Student: The target is a DUF6915 domain-containing protein from Solidesulfovibrio, possibly just one domain of it: MASFEQHCQETQNILGKRYEAVHKWLDEFFLVPPYGTRHRRLRHHEAGIREVERLFGLEAAKAARIHILMDLRMEGWRDGDPFPCDEAHFVDLGLW

The starting binder is a nanobody, numbered sequentially along its chain: QVQLVESGGGSVQAGGSLRLSCAASGNTSEINMMGWFRQAPGKEREGVAALFTADGFAYYADSVKGRFTVSLDNAKNTVYLQMNSLKPEDTALYYCAADVEGSRFRRGGSLGFAYWGQGTQVTVSA

Predicted structure:
């Protein structure tokens, strides 16, 4: 996964804003028991992006997708690989 | 492959300090993040602190914020955990862990890290 600052810089570069609240929300459970570093299964998927849209709006949902893609690419995800749609699918793909 | 070796554990009275070290060896260029976890008897292993190797950004569990500091010596591939104002509830077996890039096919241990040390005991007496 990328750090908070890396995510903020990525969305600043692409969207013109840092979207700090979005990045904090997506990673809220990092190190929180029982999840630890396996927190991404909770929010890093299409269902999580829809929740960001509901909570923070349509442009924030774009920031959420950028955040999730950055983390996925760091784990070896490439264009053509399936994007996780929900927690169950995230786990089935072997993603973290 | 990466090997992690912890050191610096021991016994101390409440209010004291300890510094843990974790030396990484082997194929260390793949390490994206290093962290500290702990497990007390009868409890689940929990994250304590983690540090990203690219930019030094650090995360802390709420229970240790302001008391513990994680740091990295990149030249030695060694992560440190400075533990100050220790409390009896900090008593646990402390583990070093490393997460590596491109590990989506490698399901690391129970907490998603690919490599784990054997642990070092920290005991804090009242």
């Amino acid at each position: 996964m990328a750090s908070f600052e890396q995510h903020c810089q990525e969305t600043q570069n692409i969207l013109g804003k840092r979207y700090e609240a979005v990045h904090k929300w997506l990673d809220e459970f990092f190190l929180v028991p029982p999840y630890g570093t396996r927190h991404r299964r909770l929010r890093h998927h299409e269902a999580g992006i829809r929740e960001v849209e509901r909570l923070f709006g349509l442009e924030a949902a774009k920031a959420a997708r950028i955040h999730i893609l950055m983390d996925l690419r760091m784990e070896g995800w490439r264009d053509g690989d399936p994007f996780p749609c929900d927690e169950a699918h995230f786990v089935d793909l072997g993603l973290w | 492959q990466v090997q992690l070796v912890e050191s610096g554990g021991g016994s101390v009275q409440a209010g004291g300090s300890l510094r843990l070290s974790c030396a990484a060896s082997g194929n260390t260029s793949e390490i994206n993040m290093m962290g500290w976890f702990r497990q007390a008897p009868g409890k689940e292993r929990e994250g304590v602190a983690a540090l990203f190797t690219a930019d030094g950004f650090a995360y802390y569990a709420d229970s240790v914020k302001g008391r513990f500091t994680v740091s990295l010596d990149n030249a030695k591939n060694t992560v440190y955990l400075q533990m100050n104002s220790l409390k009896p509830e900090d008593t646990a077996l402390y583990y070093c862990a490393a997460d590596v890039e491109g590990s989506r096919f490698r399901r690391g241990g129970s907490l998603g890290f690919a490599y784990w040390g054997q642990g070092t005991q920290v005991t804090v007496s009242a």

Where do they meet?

Tutor: The binder's CDR1 and CDR2 loops cover the target's N-terminus, Met1 to Phe4, and its Phe30. CDR3 reaches the target's Thr37, Met74, Glu75 and C-terminal tail. All structures and binding outcomes here are predictions, with no measurements behind them.

Student: What does Glu101Pro + Arg107Ser do to the binder?

Tutor: It gives a far better predicted binder, which becomes the current lead. In CDR3, Glu101 only grazes target Met74, whereas proline rests against it, probably a better match for that nonpolar side chain. Binder Gly102 gains a backbone hydrogen bond to target Glu75. Ser107 gives up arginine's contacts with target Gly94 and Trp96, and binder Arg104 loses its salt bridge to target Asp81, so those seem dispensable.

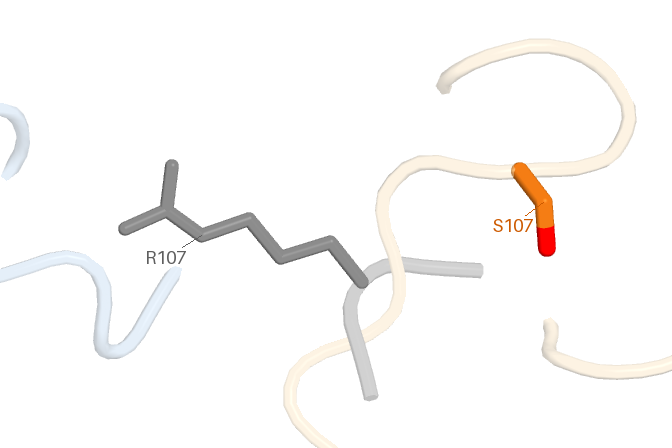
Binder mutation Arg107Ser has no target residue near enough to draw; close-ups show old side chains in gray, new ones in orange and target residues in blue. In every panel, a dashed line is a polar contact in that particular model; only those that persist from model to model count as bonds in the text.

Student: And Arg106Ser + Gly112Tyr?

Tutor: That ranks worse, so the lead stays. Ser106 loses a faint contact with target Gly94. Tyr112 lies against target Arg38 and binder Asp99 forms a salt bridge with that arginine, but binder Leu111 loses its backbone hydrogen bond to target Thr37. That bond may matter more than the gains.

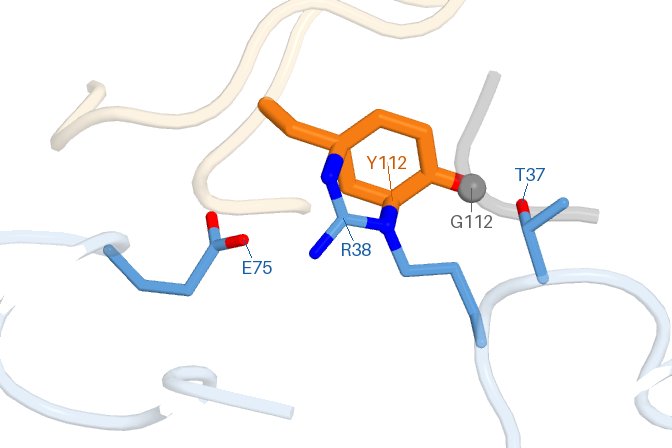
Gly112Tyr with target Thr37, Arg38 and Glu75.

Student: How about Phe57Tyr + Arg106Lys?

Tutor: This is predicted to improve binding, and both mutations carry forward. In CDR2, Tyr57 keeps the contact with target Phe4 and also reaches Ser3. Arg106 only brushes the target, while lysine forms a salt bridge with its Glu75, despite the like-charged target Arg40 nearby. Either mutation could be responsible.

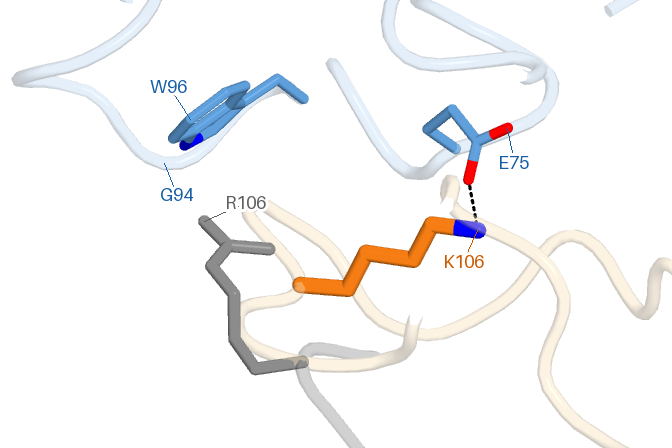
Arg106Lys with target Glu75, Gly94 and Trp96.

Student: What about Met33Ile + Gly108Asp + Gly109Asp?

Tutor: The result is expected to be a stronger binder and becomes the current lead. In CDR1, Ile33 keeps methionine's contact with target Met1 but leaves Phe30, which binder Phe52 now touches. Both aspartates hydrogen-bond to target Arg38 through their backbones, as the glycines do. Negative charge may suit that basic neighborhood, though no new salt bridge appears.

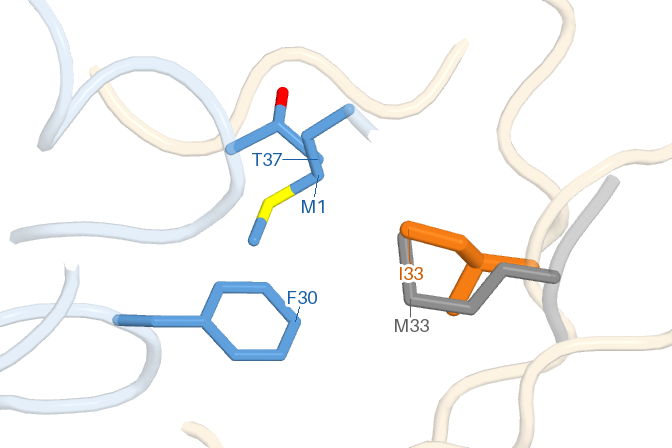
Met33Ile with target Met1, Phe30 and Thr37.

Student: And Asp99Ile + Gly112Asp?

Tutor: They are predicted to impair binding severely, leaving the lead unchanged. Ile99 still touches target Thr37, and Asp112, like glycine, only skims Arg38. The losses lie elsewhere in CDR3: Pro101 leaves target Met74, and Ser107 and Leu111 lose backbone hydrogen bonds to target Arg38 and Thr37. The mutated positions may help shape the loop.

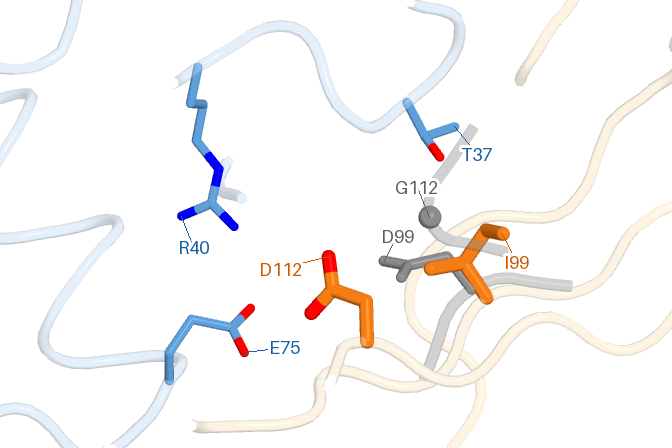
Gly112Asp + Asp99Ile with target Thr37, Arg40 and Glu75.

Student: What happens with Asn32Arg + Pro101Leu + Leu111Arg?

Tutor: It is a much poorer predicted binder than the lead. Arg32 loses asparagine's hydrogen bond to the backbone of target Met1. Leu101 still meets target Met74, while Arg111 shifts from target Tyr35 to Pro34. Binder Gly102 and Ser107 also lose hydrogen bonds. Added positive charge may be unwelcome near the target's arginines.

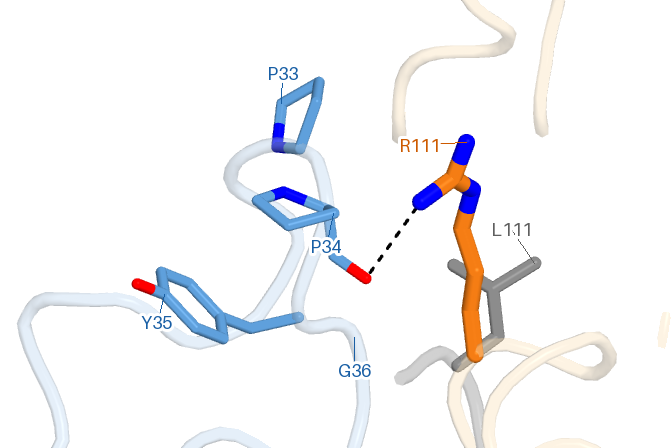
Leu111Arg with target Pro33, Pro34, Tyr35 and Gly36.

Student: How does Phe52Leu + Gly112Asn fare?

Tutor: It ranks far worse. In CDR2, Phe52 spans target Met1, Ala2, Ser3 and Phe30, while leucine reaches only Ser3. Asn112 adds no firm contact, and binder Ser107 and Leu111 again lose backbone hydrogen bonds. Both loops suffer, so either mutation could be to blame.

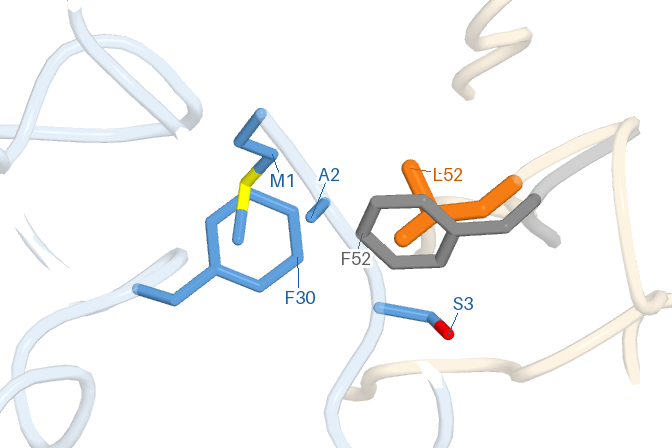
Phe52Leu with target Met1, Ala2, Ser3 and Phe30.

Student: And Phe52Leu + Leu111Phe?

Tutor: This is expected to be a much weaker binder. Leu52 touches target Met1 and Ser3 but misses Ala2 and Phe30, suggesting that it cannot replace a broad, flat ring. Phe111 adds contact with target Pro34 but keeps only part of leucine's hydrogen bonding to Thr37.

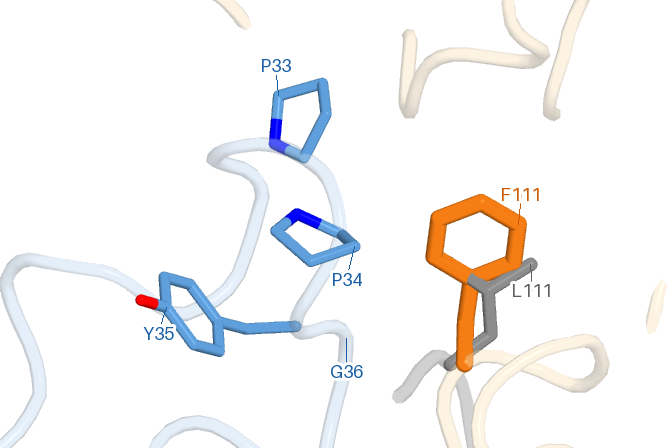
Leu111Phe with target Pro33, Pro34, Tyr35 and Gly36.

Student: What about Phe52Leu + Tyr59Ala?

Tutor: That is predicted to diminish binding sharply. The complex cannot be placed reliably, so its contacts are unknown. In the lead, Tyr59 hydrogen-bonds to the backbone of target Phe4 and joins binder Phe52 against target Phe30. Removing both rings plausibly dismantles that anchor.

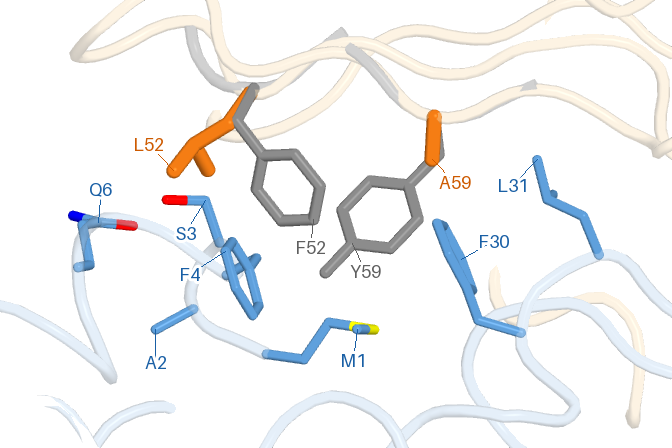
Phe52Leu + Tyr59Ala overlaid on the lead's pose, with target Met1, Ser3, Phe4 and Phe30.

Student: And Phe52Leu + Ser107Lys + Ser110Ile?

Tutor: It ranks far worse than the lead. Leu52 retains only target Ser3, and Lys107 trades a backbone hydrogen bond to target Arg38 for glancing contacts with the tail. Ser110 hydrogen-bonds to the backbone of target Pro34 and Gly36 and touches Tyr35; isoleucine only grazes that loop. Phe52Leu never appears alone, but its repeated showing points to the ring's importance.

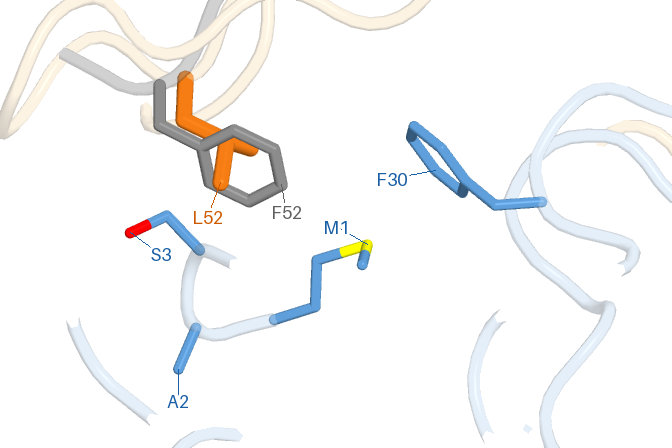
Phe52Leu with target Met1, Ala2, Ser3 and Phe30.

Student: What does Asn32Tyr + Ser110Pro do?

Tutor: It makes a poorer predicted binder. Tyr32 preserves the hydrogen bond to target Met1 and leans on Met1 and Met74, but binder Ile33 and Pro101 lose those same partners, as though displaced. Pro110 has neither a hydroxyl nor a backbone NH, and serine's hydrogen bonds to the target loop disappear.

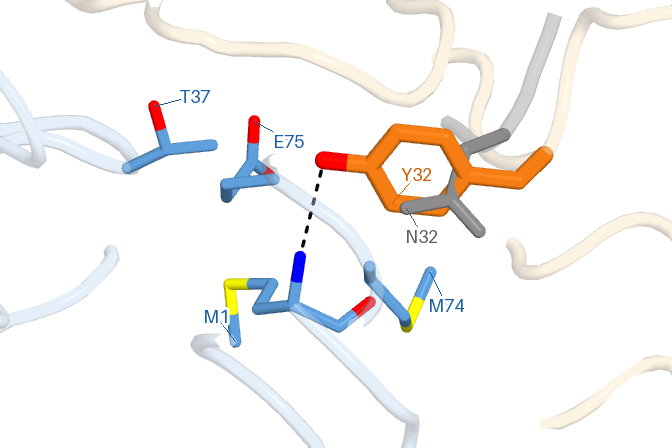
Asn32Tyr with target Met1, Thr37, Met74 and Glu75.

Student: How about Tyr57Phe + Gly102Glu?

Tutor: The pair is predicted to impair binding. Phe57 covers target Ser3, Phe4 and Glu5 just as tyrosine does. Glu102 keeps the backbone hydrogen bond to target Glu75 and adds contacts from Met74 to Gly76. These contacts don't explain the decline, although placing an acid beside target Glu75 could carry a cost.

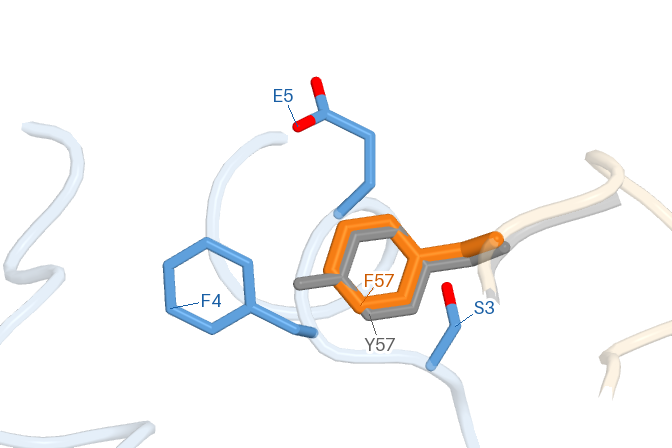
Tyr57Phe with target Ser3, Phe4 and Glu5.

Student: And Ala50Tyr + Pro101Ile + Asp108Gln?

Tutor: This is expected to be a weaker binder. Ala50 sits against target Phe30, but tyrosine meets Leu31 instead, perhaps for lack of room. Ile101 hardly reaches target Met74. Gln108 touches target Pro34, but its backbone hydrogen bond to Arg38 is gone, as is that of binder Ser107.

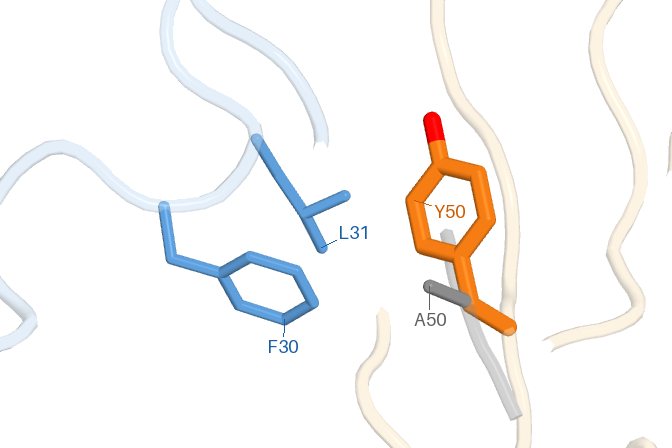
Ala50Tyr with target Phe30 and Leu31.

Student: What about Asp55Ser + Tyr57Val + Pro101Ser?

Tutor: It ranks far worse, with no dependable binding arrangement. In the lead, Asp55 hydrogen-bonds to target Ser3 and touches Gln6, Tyr57 covers target Ser3 to Glu5, and Pro101 meets target Met74. The replacements probably supply too little surface, but their effects can't be separated.

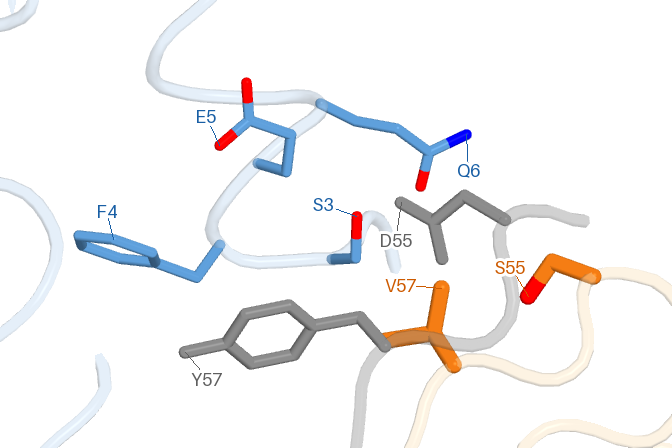
Tyr57Val + Asp55Ser with target Ser3, Phe4, Glu5 and Gln6.

Student: And Asp99Leu + Ser110Pro?

Tutor: They are predicted to diminish binding greatly. Pro110 again forfeits serine's hydrogen bonds. Leu99 still touches target Thr37, but binder Pro101 leaves target Met74. Both variants with a hydrophobic residue at binder position 99 fall far behind, hinting that aspartate does more than touch Thr37.

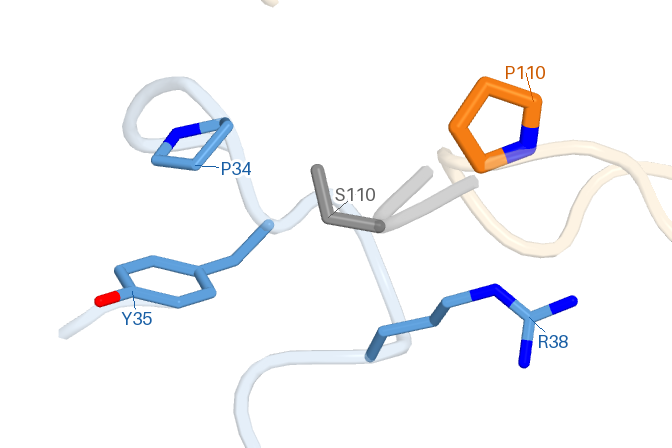
Ser110Pro with target Pro34, Tyr35 and Arg38.

Student: How does Ile33Gly + Ser110Tyr + Leu111Tyr turn out?

Tutor: It is a far poorer predicted binder. Gly33 lets go of target Met1, and Tyr110 holds no lasting contact. Tyr111 spreads over target Pro33 to Gly36 and keeps the bonds to Thr37, but the extra surface apparently cannot compensate.

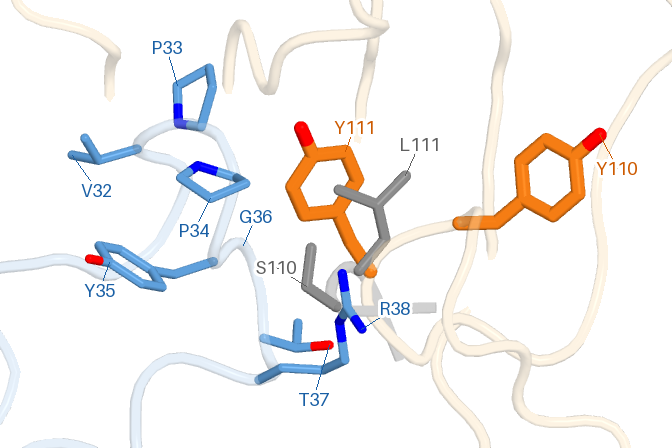
Leu111Tyr + Ser110Tyr with the target stretch from Val32 to Arg38.

Student: And Lys106Gln + Leu111Thr?

Tutor: That ranks about the same, so the lead stays. Gln106 loses both the salt bridge to target Glu75 and the like-charge encounter with Arg40. Thr111 still touches target Tyr35 and extends its backbone hydrogen bonding to Gly36 and Arg38. The effects may cancel, or both may be small.

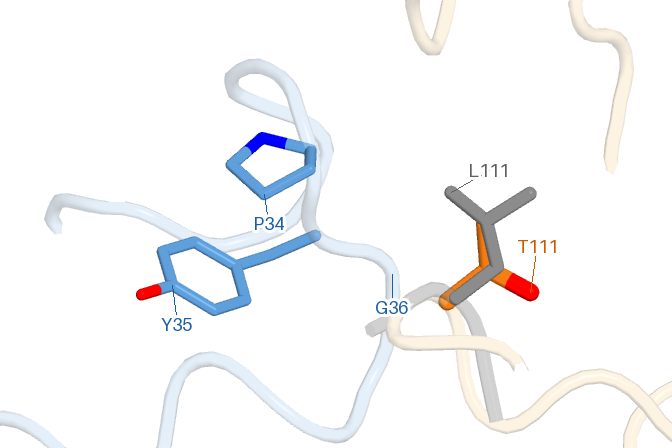
Leu111Thr with target Pro34, Tyr35 and Gly36.

Student: What about Ala50Arg + Tyr59His?

Tutor: This is expected to be a much weaker binder, and its position on the target is unresolved. Both original residues touch target Phe30. Arginine brings bulk and charge to that nonpolar contact, while the shorter histidine may miss tyrosine's hydrogen bond to target Phe4.

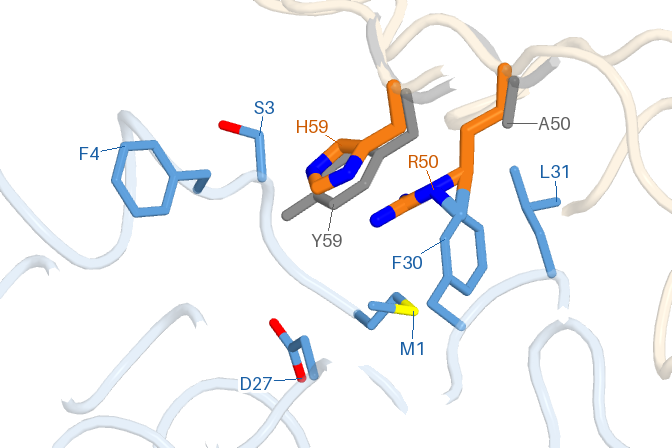
Tyr59His + Ala50Arg with target Ser3, Phe4, Asp27, Phe30 and Leu31.

Student: Which design comes out best overall?

Tutor: The current lead, carrying Met33Ile + Phe57Tyr + Glu101Pro + Arg106Lys + Arg107Ser + Gly108Asp + Gly109Asp from the first, third and fourth steps. It is a far better predicted binder than the start, with a confidently modelled interface.

Its sequence is: QVQLVESGGGSVQAGGSLRLSCAASGNTSEINIMGWFRQAPGKEREGVAALFTADGYAYYADSVKGRFTVSLDNAKNTVYLQMNSLKPEDTALYYCAADVPGSRFKSDDSLGFAYWGQGTQVTVSA

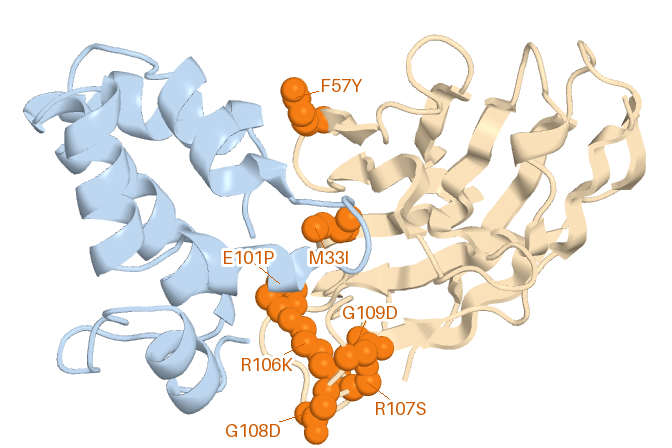
The whole final complex, with the target pale blue, the binder pale orange and side chains that differ from the start as orange spheres.

Student: So what does this target want from a binder?

Tutor: At the target's N-terminus and Phe30, the predictions favor aromatic rings at binder positions 52, 57 and 59, a small Ala50, nonpolar Ile33, and hydrogen bonds from Asn32 and Asp55. At target Met74 and Glu75, they favor the binder's compact Pro101 and Gly102, while Lys106 appears replaceable.

Along target Pro34 to Arg38, they favor backbone hydrogen bonds from the binder's Ser107, Asp108, Asp109, Ser110 and either Leu111 or Thr111, with Asp99 and Gly112 retained.

They disfavor removing the CDR2 rings, enlarging binder positions 50, 110, 111 or 112, and making position 99 hydrophobic. Since every step combines mutations, each single-position preference remains an inference.